Q: The target is a tetratricopeptide repeat protein from Chlamydiota.

Target sequence: MASFEKYKKDIPLLVEAGLIAIKQGDEDSAKKLFEGVHAIDPANPNVNMGYALIALHKMDLSVAERKFNEVIAKDKTHYQAKAFLSFTYVLSAIEVKDTQKQLSYLKKGADLAEEVINKSDLQSTRELAQSVLDWETQLQEKAQATRAPGF

Starting minibinder: EEEEEEEEEERMEELFLELFDSFVLNVVRRLAKRAGVEEVLESLSSSSNSSSNRKKINEAISVLLDAVDKRSE

Backbone model:
């Protein structure tokens, strides 16, 4: 079995640089940095986290959803990914016009946000999820209030 | 060496929080332009406290969502 342990110490720095590049809008640099993480440790969850965040920055919501779900499939306790996925569902709900699809996105997002609030050990992650849940609740109320019972 | 690793983890957690706030601000800007109420953005740009910023962002989103619904009618 080949060992990549001597390069694994560089992963936190590569992830930091990748996140900074996303924040600056430098998609090309961000992709190369997360490709570097993948080369060192293909199973590292920050690979798909990075690709998901790049997609989210571009408002490519379907790709972001897929990548966050890949993180969660490998680690059901990755509450940062669940918080960002809940945010992705809020954005998806804002973009759709079909009320049934909108409510479906909001329910999925609210269930994730509530789970993060109840289970995450990190207060900062719980606070992010609470903000998203508040938005989902407001949108749910509006979607239900605008339901016209016949015309 | 241990101190360096702890500082890197804390720094990375801060970057995730800053990135989330940045994403939320981008959404607020998009909604404000769509609703034609870009003056809401002025109050947000004057704050640098991330915790207070998040509460102000939540309030701004509520106002923007009401404005967008009203215009779509």
């Amino acid at each position: 079995m080949a060992s990549f342990e001597k390069y694994k110490k560089d992963i936190p720095l590569l992830v930091e640089a990748g996140l900074i590049a996303i924040k600056q809008g430098d998609e090309d640099s961000a992709k190369k940095l997360f490709e570097g993480v993948h080369a060192i440790d293909p199973a590292n969850p920050n690979v798909n986290m990075g690709y998901a965040l790049i997609a989210l920055h571009k408002m490519d919501l379907s790709v972001a959803e897929r990548k966050f779900n890949e993180v969660i499939a490998k680690d059901k306790t990755h509450y940062q990914a669940k918080a960002f996925l809940s945010f992705t569902y809020v954005l998806s709900a804002i973009e759709v016009k079909d009320t049934q699809k909108q409510l479906s996105y909001l329910k999925k997002g609210a269930d994730l946000a509530e789970e993060v609030i109840n289970k995450s050990d990190l207060q900062s992650t719980r606070e992010l999820a609470q903000s998203v849940l508040d938005w989902e609740t407001q949108l749910q109320e509006k979607a239900q209030a605008t339901r016209a019972p016949g015309f | 060496e241990e101190e360096e690793e702890e500082e890197e983890e804390e720094r990375m957690e801060e970057l995730f929080l800053e990135l989330f706030d940045s994403f939320v601000l981008n959404v607020v800007r998009r909604l404000a332009k769509r609703a034609g109420v870009e003056e809401v953005l002025e109050s947000l740009s004057s704050s640098s406290n991330s915790s207070s910023n998040r509460k102000k962002i939540n309030e701004a989103i509520s106002v923007l969502l009401d404005a967008v619904d009203k215009r779509s009618e």

A: All structures and outcomes here are computed, not measured.

Q: For predicted binding, is F23→H + L31→M + L65→Y an upgrade or a downgrade?

A: A downgrade. The binder's F23 fills a largely hydrophobic pocket around the target's L53, L56 and F87, which may suit polar histidine poorly. The variant cannot be placed reliably, though, so the cause is uncertain.

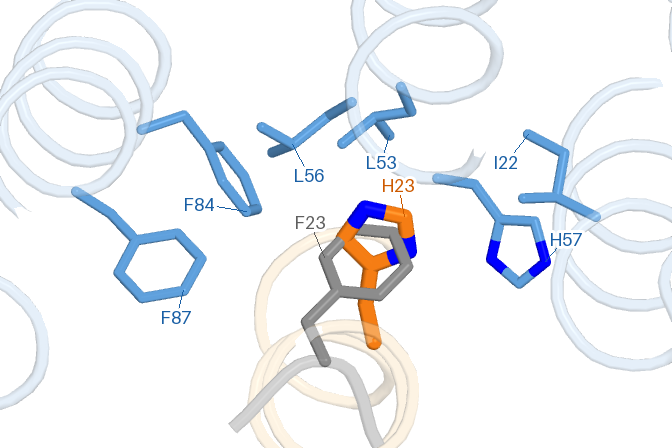
F23→H near target L53, L56 and F87, with the old side chain gray, the new orange and the target blue. Here and below, any dashes link polar atoms that lie close in one sampled model; the text goes by what most predictions agree on, which may be fewer bonds.

Q: Does F23→M + S62→A + D69→M raise, lower or preserve predicted binding?

A: It raises it, making this the parent sequence. M23 keeps most of the pocket contacts, and A62 gives up a hydrogen bond to the target's Q138. Whereas D69 only grazes the target's K142, M69 lies against L139, K142 and A143, a plausible source of the gain.

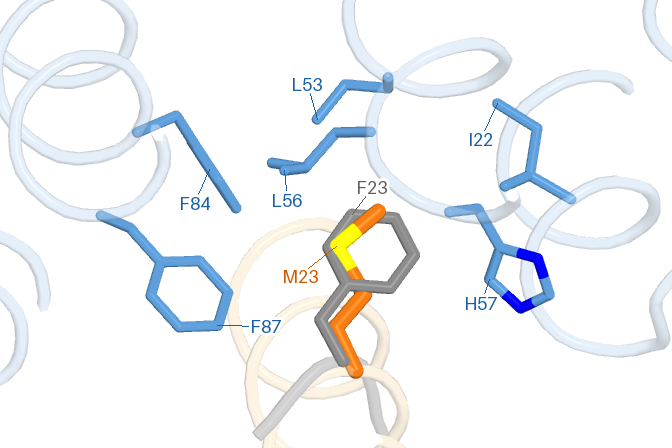
F23→M near target L53, L56, H57 and F87.

Q: Is F16→M + I61→M predicted to bind tighter, looser or the same?

A: Tighter, so it becomes the parent sequence. M16 keeps the target's L19, M49, L53 and Q80 but loses F84, while position 61 stays against W135. These contacts don't explain the gain.

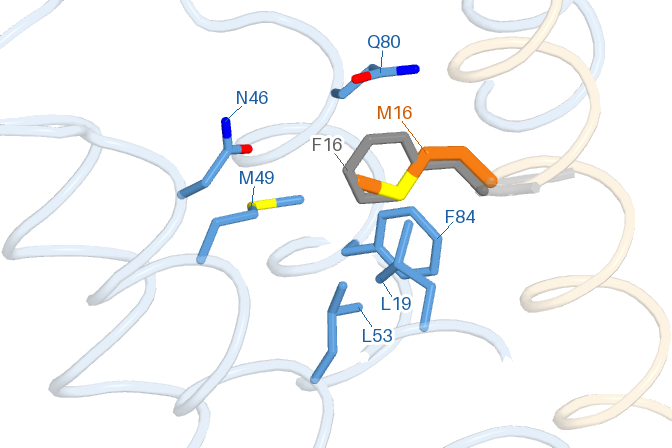
F16→M near target L19, M49, L53 and F84.

Q: Is E13→D + R30→M an upgrade or a downgrade?

A: Neither, as predicted; the parent sequence stays. D13 still hydrogen-bonds to the target's S124 and adds Q80. Methionine, like arginine, rests on the target's M59.

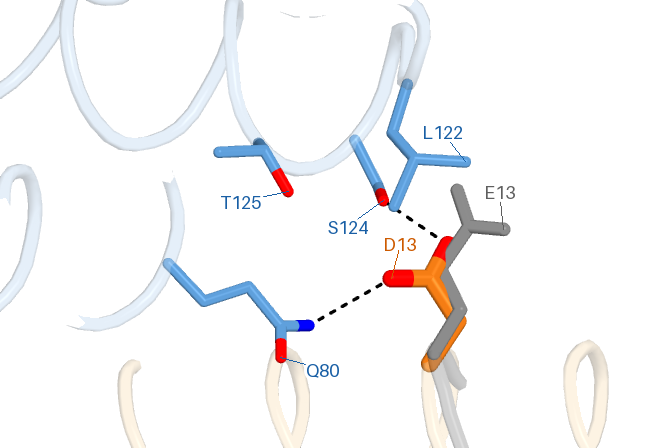
E13→D near target Q80 and S124.

Q: What does F20→L + M69→L do to binding?

A: It lowers predicted binding sharply. The binder's F20 spans the target's F84, F87, L128, V132 and W135, and smaller leucine misses the last two. L69 also loses the target's A143.

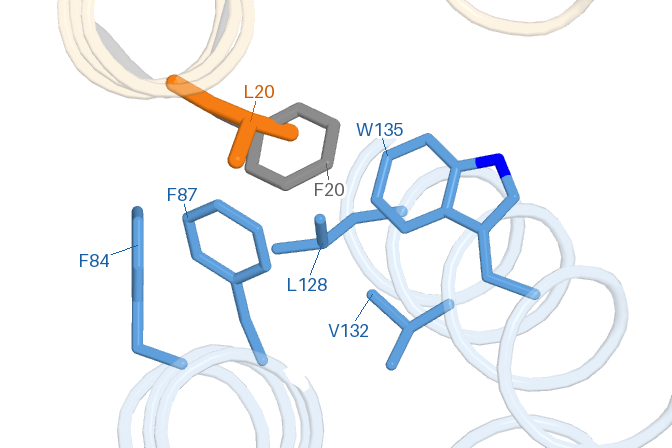
F20→L near target F84, F87, V132 and W135.

Q: Your verdict on E8→D + L65→R?

A: Much looser, by prediction. D8 keeps the contact with the target's P12, but R65 abandons I94, W135 and L139 for Q138. That hydrophobic patch probably disfavors a charge.

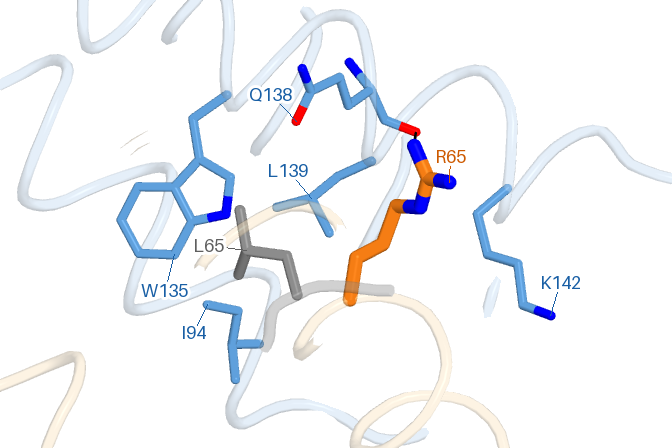
L65→R near target I94, W135, Q138 and L139.

Q: Is E8→F + E18→K an upgrade?

A: It is a predicted sideways move, and isn't kept. Position 8 still touches the target's P12. K18 forfeits the salt bridge to the target's K23, apparently at little cost.

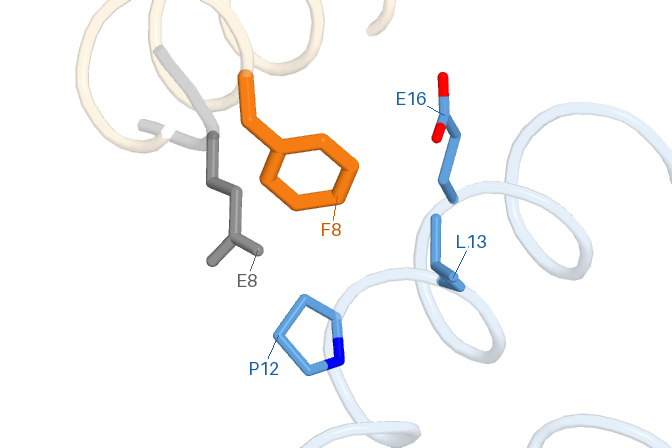
E8→F near target P12.

Q: Does F20→Y + M61→W raise, lower or preserve binding?

A: It lowers it in the prediction. Y20 gains a hydrogen bond to the target's S131 but loses W135. Bulkier W61 adds the target's I94 and Q138, so extra contacts need not help.

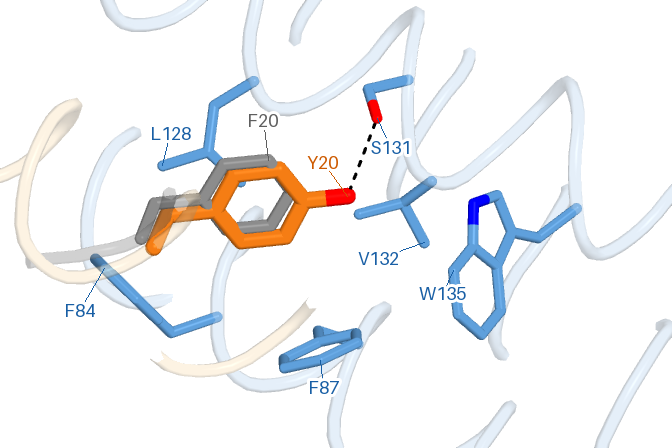
F20→Y near target S131 and W135.

Q: Tighter, looser or the same for M23→L + L31→W?

A: Predicted to be about the same, so neither is adopted. L23 remains in the pocket, trading the target's L53 and F87 for F84. Whereas L31 only brushes the target's I94, W31 also covers M59, L91 and E95, without net benefit.

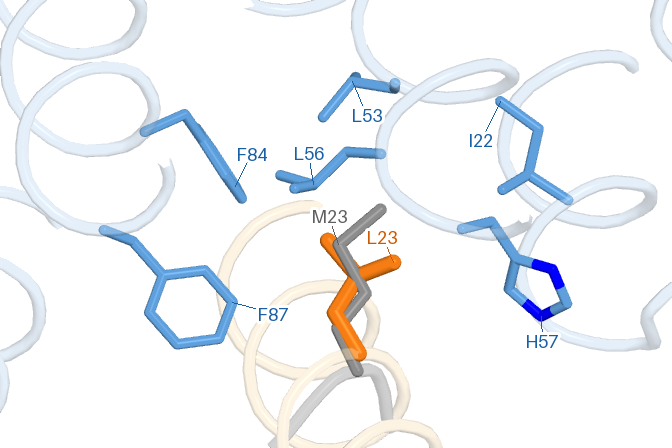
M23→L near target L53, L56, F84 and F87.

Q: Is M12→V + L65→T an upgrade or a downgrade?

A: A large predicted downgrade. V12 keeps the target's V15. Small, polar T65 hydrogen-bonds to the target's W135 but loses I94, and the binder's F20 loses W135. The hydrogen bond seems a poor substitute for leucine's packing.

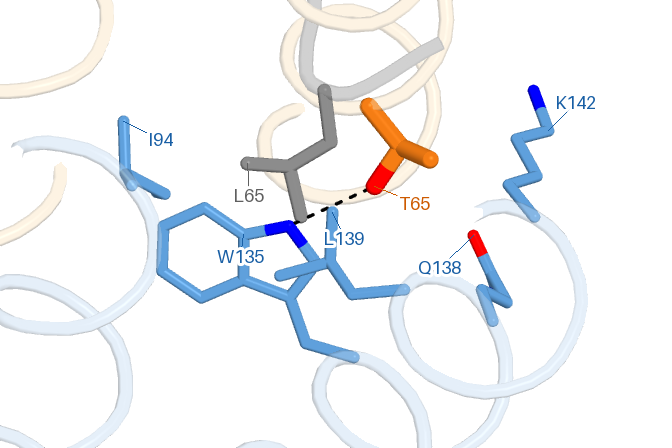
L65→T near target I94, W135 and L139.

Q: How does E13→Q + E18→D + L19→F affect binding?

A: It preserves predicted binding, leaving the parent sequence in place. Q13 shifts its hydrogen bonding from the target's S124 to Q80, D18 keeps the salt bridge to K23, and F19 adds the target's L19 and F84. The binder's R11 loses its salt bridge to E16, so gains and losses may cancel.

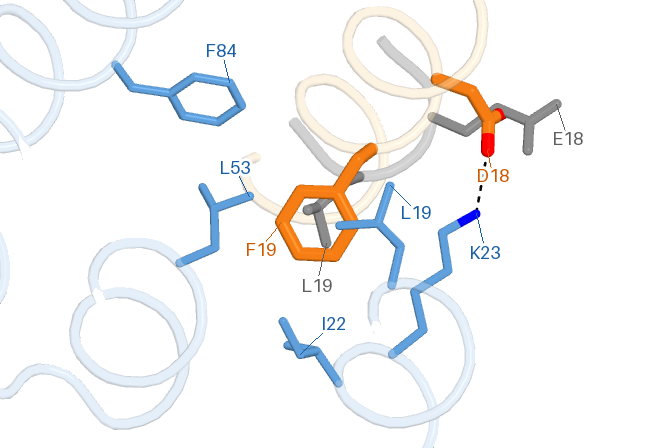
L19→F + E18→D near target I22, K23 and F84.

Q: Your verdict on M16→L + S22→T + M23→F?

A: About the same by prediction, and not kept. L16 trades the target's M49 and L53 for F84, T22 settles against K23, and F23 regains I22 and F84. Methionine seems optional at both 16 and 23.

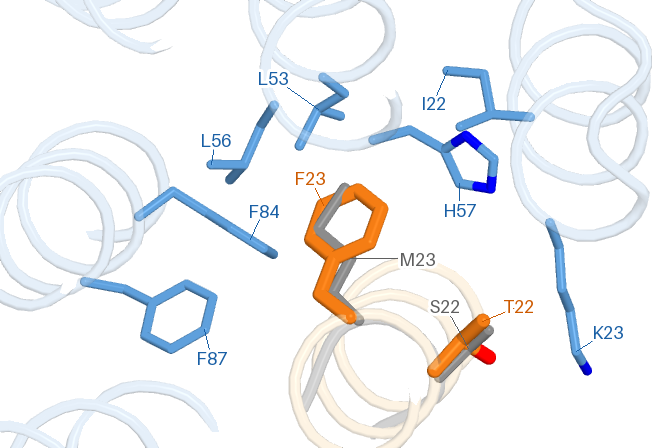
M23→F + S22→T near target I22, K23 and F84.

Q: Is E13→L + R30→Q an upgrade or a downgrade?

A: Neither, in the prediction, so nothing carries forward. L13 cannot make glutamate's hydrogen bond to the target's S124, and Q30 leaves M59. Both contacts look dispensable.

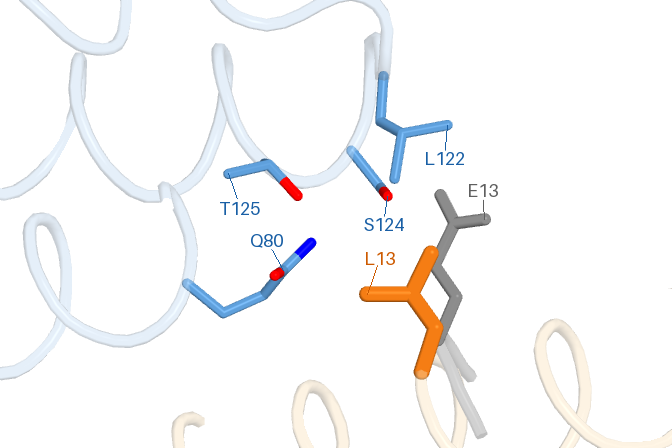
E13→L near target Q80, L122 and S124.

Q: Does F20→M + L65→Y raise, lower or preserve binding?

A: It lowers predicted binding greatly. M20 loses the target's F87, V132 and W135, while Y65 shifts from I94 and W135 toward K142. Both leave the tryptophan, and either could be responsible.

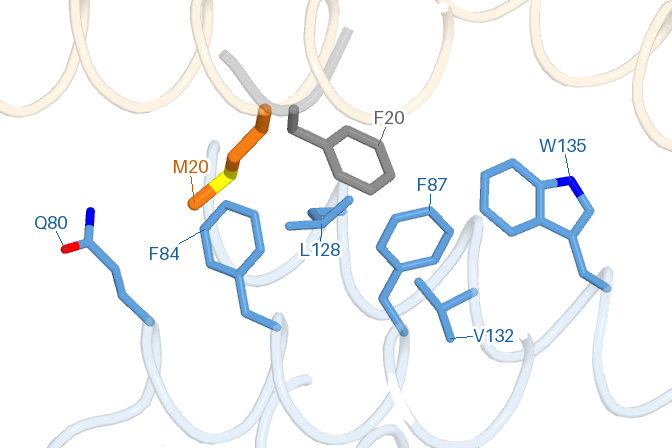
F20→M near target F87, V132 and W135.

Q: Tighter, looser or the same for R30→L + L65→A?

A: Looser, as modelled. L30 leaves the target's M59, and alanine is too short to cover I94 and W135. Since losing the M59 contact is tolerated with Q30, A65 is the likelier cause.

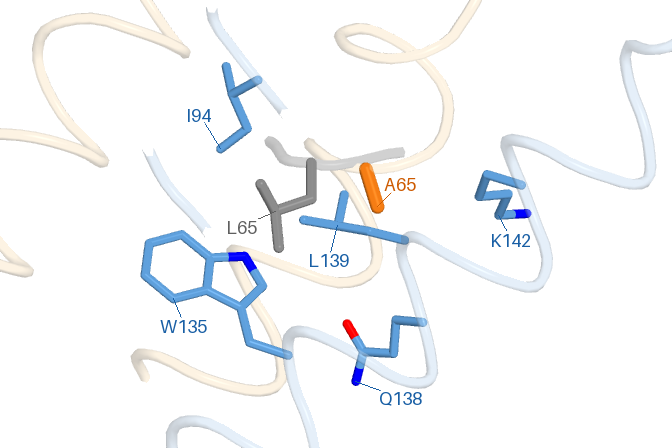
L65→A near target I94, W135 and L139.

Q: Is E14→R + M16→L + L19→V an upgrade?

A: It is a sideways move in the prediction, and isn't adopted. Position 14 has no stable contact either way, and L16 again trades the target's M49 and L53 for F84. Shorter V19 exchanges I22, K23 and L53 for the target's L19, suggesting latitude in size here.

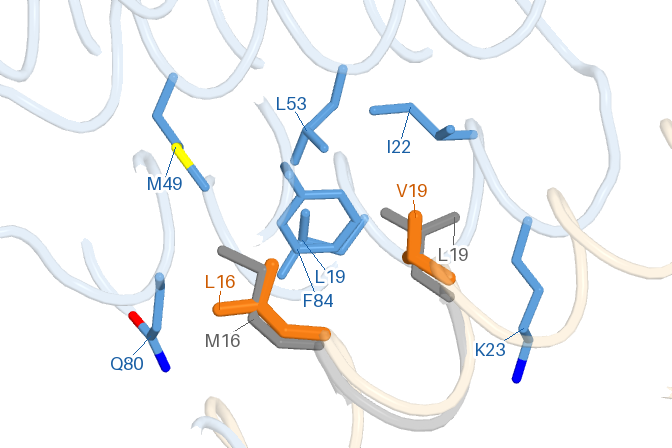
M16→L + L19→V near target L19, I22, L53 and F84.

Q: What does R11→W + F20→Y + L31→I do to binding?

A: It lowers the predicted strength. W11 loses the salt bridge to the target's E16, and I31 moves to W135. Y20 again bonds to S131 and leaves W135, hinting that its hydroxyl pulls the ring out of place.

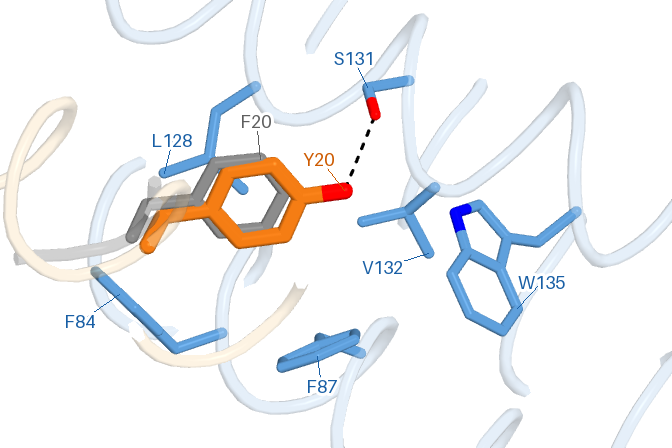
F20→Y near target F87, S131 and W135.

Q: Your verdict on R30→M + N58→R + K70→D?

A: Predicted tighter, and all three are kept. M30 stays on the target's M59. R58 retains asparagine's contacts with S131 and W135 and adds a backbone hydrogen bond involving W135. Position 70 makes no stable contact before or after, while the binder's D66 trades its salt bridge to K142 for a hydrogen bond to Q138. No swap can be credited alone.

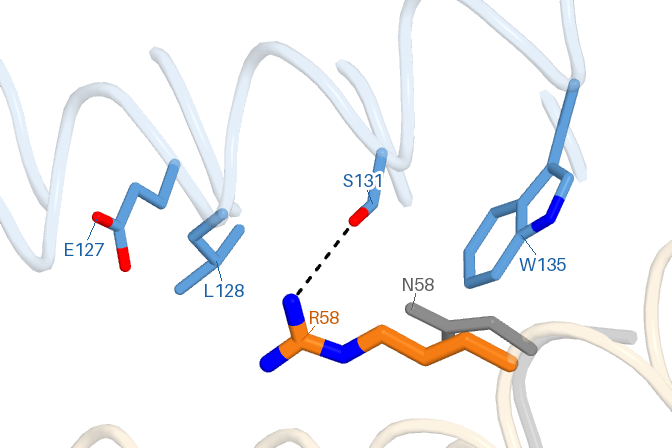
N58→R near target S131 and W135.

Q: Which design is best overall?

A: That last variant, predicted to bind far better than the start. It carries F16→M + F23→M + R30→M + N58→R + I61→M + S62→A + D69→M + K70→D.

Final sequence: EEEEEEEEEERMEELMLELFDSMVLNVVRMLAKRAGVEEVLESLSSSSNSSSNRKKIREAMAVLLDAVMDRSE

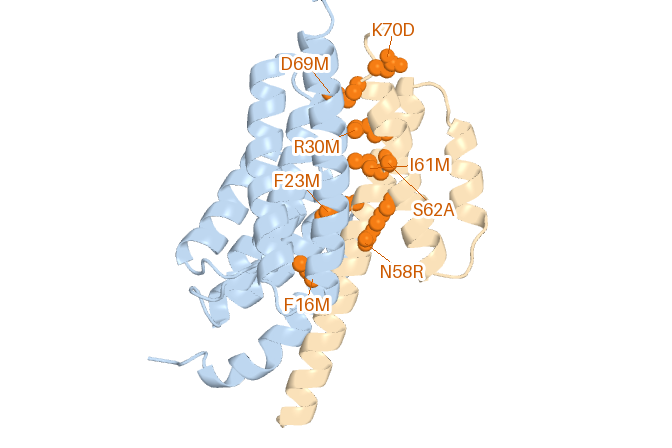
The final complex, with the target pale blue, the binder pale orange and the changed side chains as orange spheres.

Q: What does this target want from a binder?

A: The predictions favor hydrophobic packing from the first and third helices, meeting around the target's W135. Keep phenylalanine at binder position 20 and leucine at 65. Every variant replacing either fares worse, though always alongside other swaps.

Binder positions 16 and 23 suit methionine, leucine or phenylalanine. The improved variants also bring methionine at 61 against the target's W135, methionine at 69 against L139 and A143, and arginine at 58 near S131. Binder positions 8, 13, 18 and 30 appear tolerant.

Avoid shrinking the side chains at 20 and 65 or trading their packing for a hydroxyl or a charge, and be wary of histidine at 23.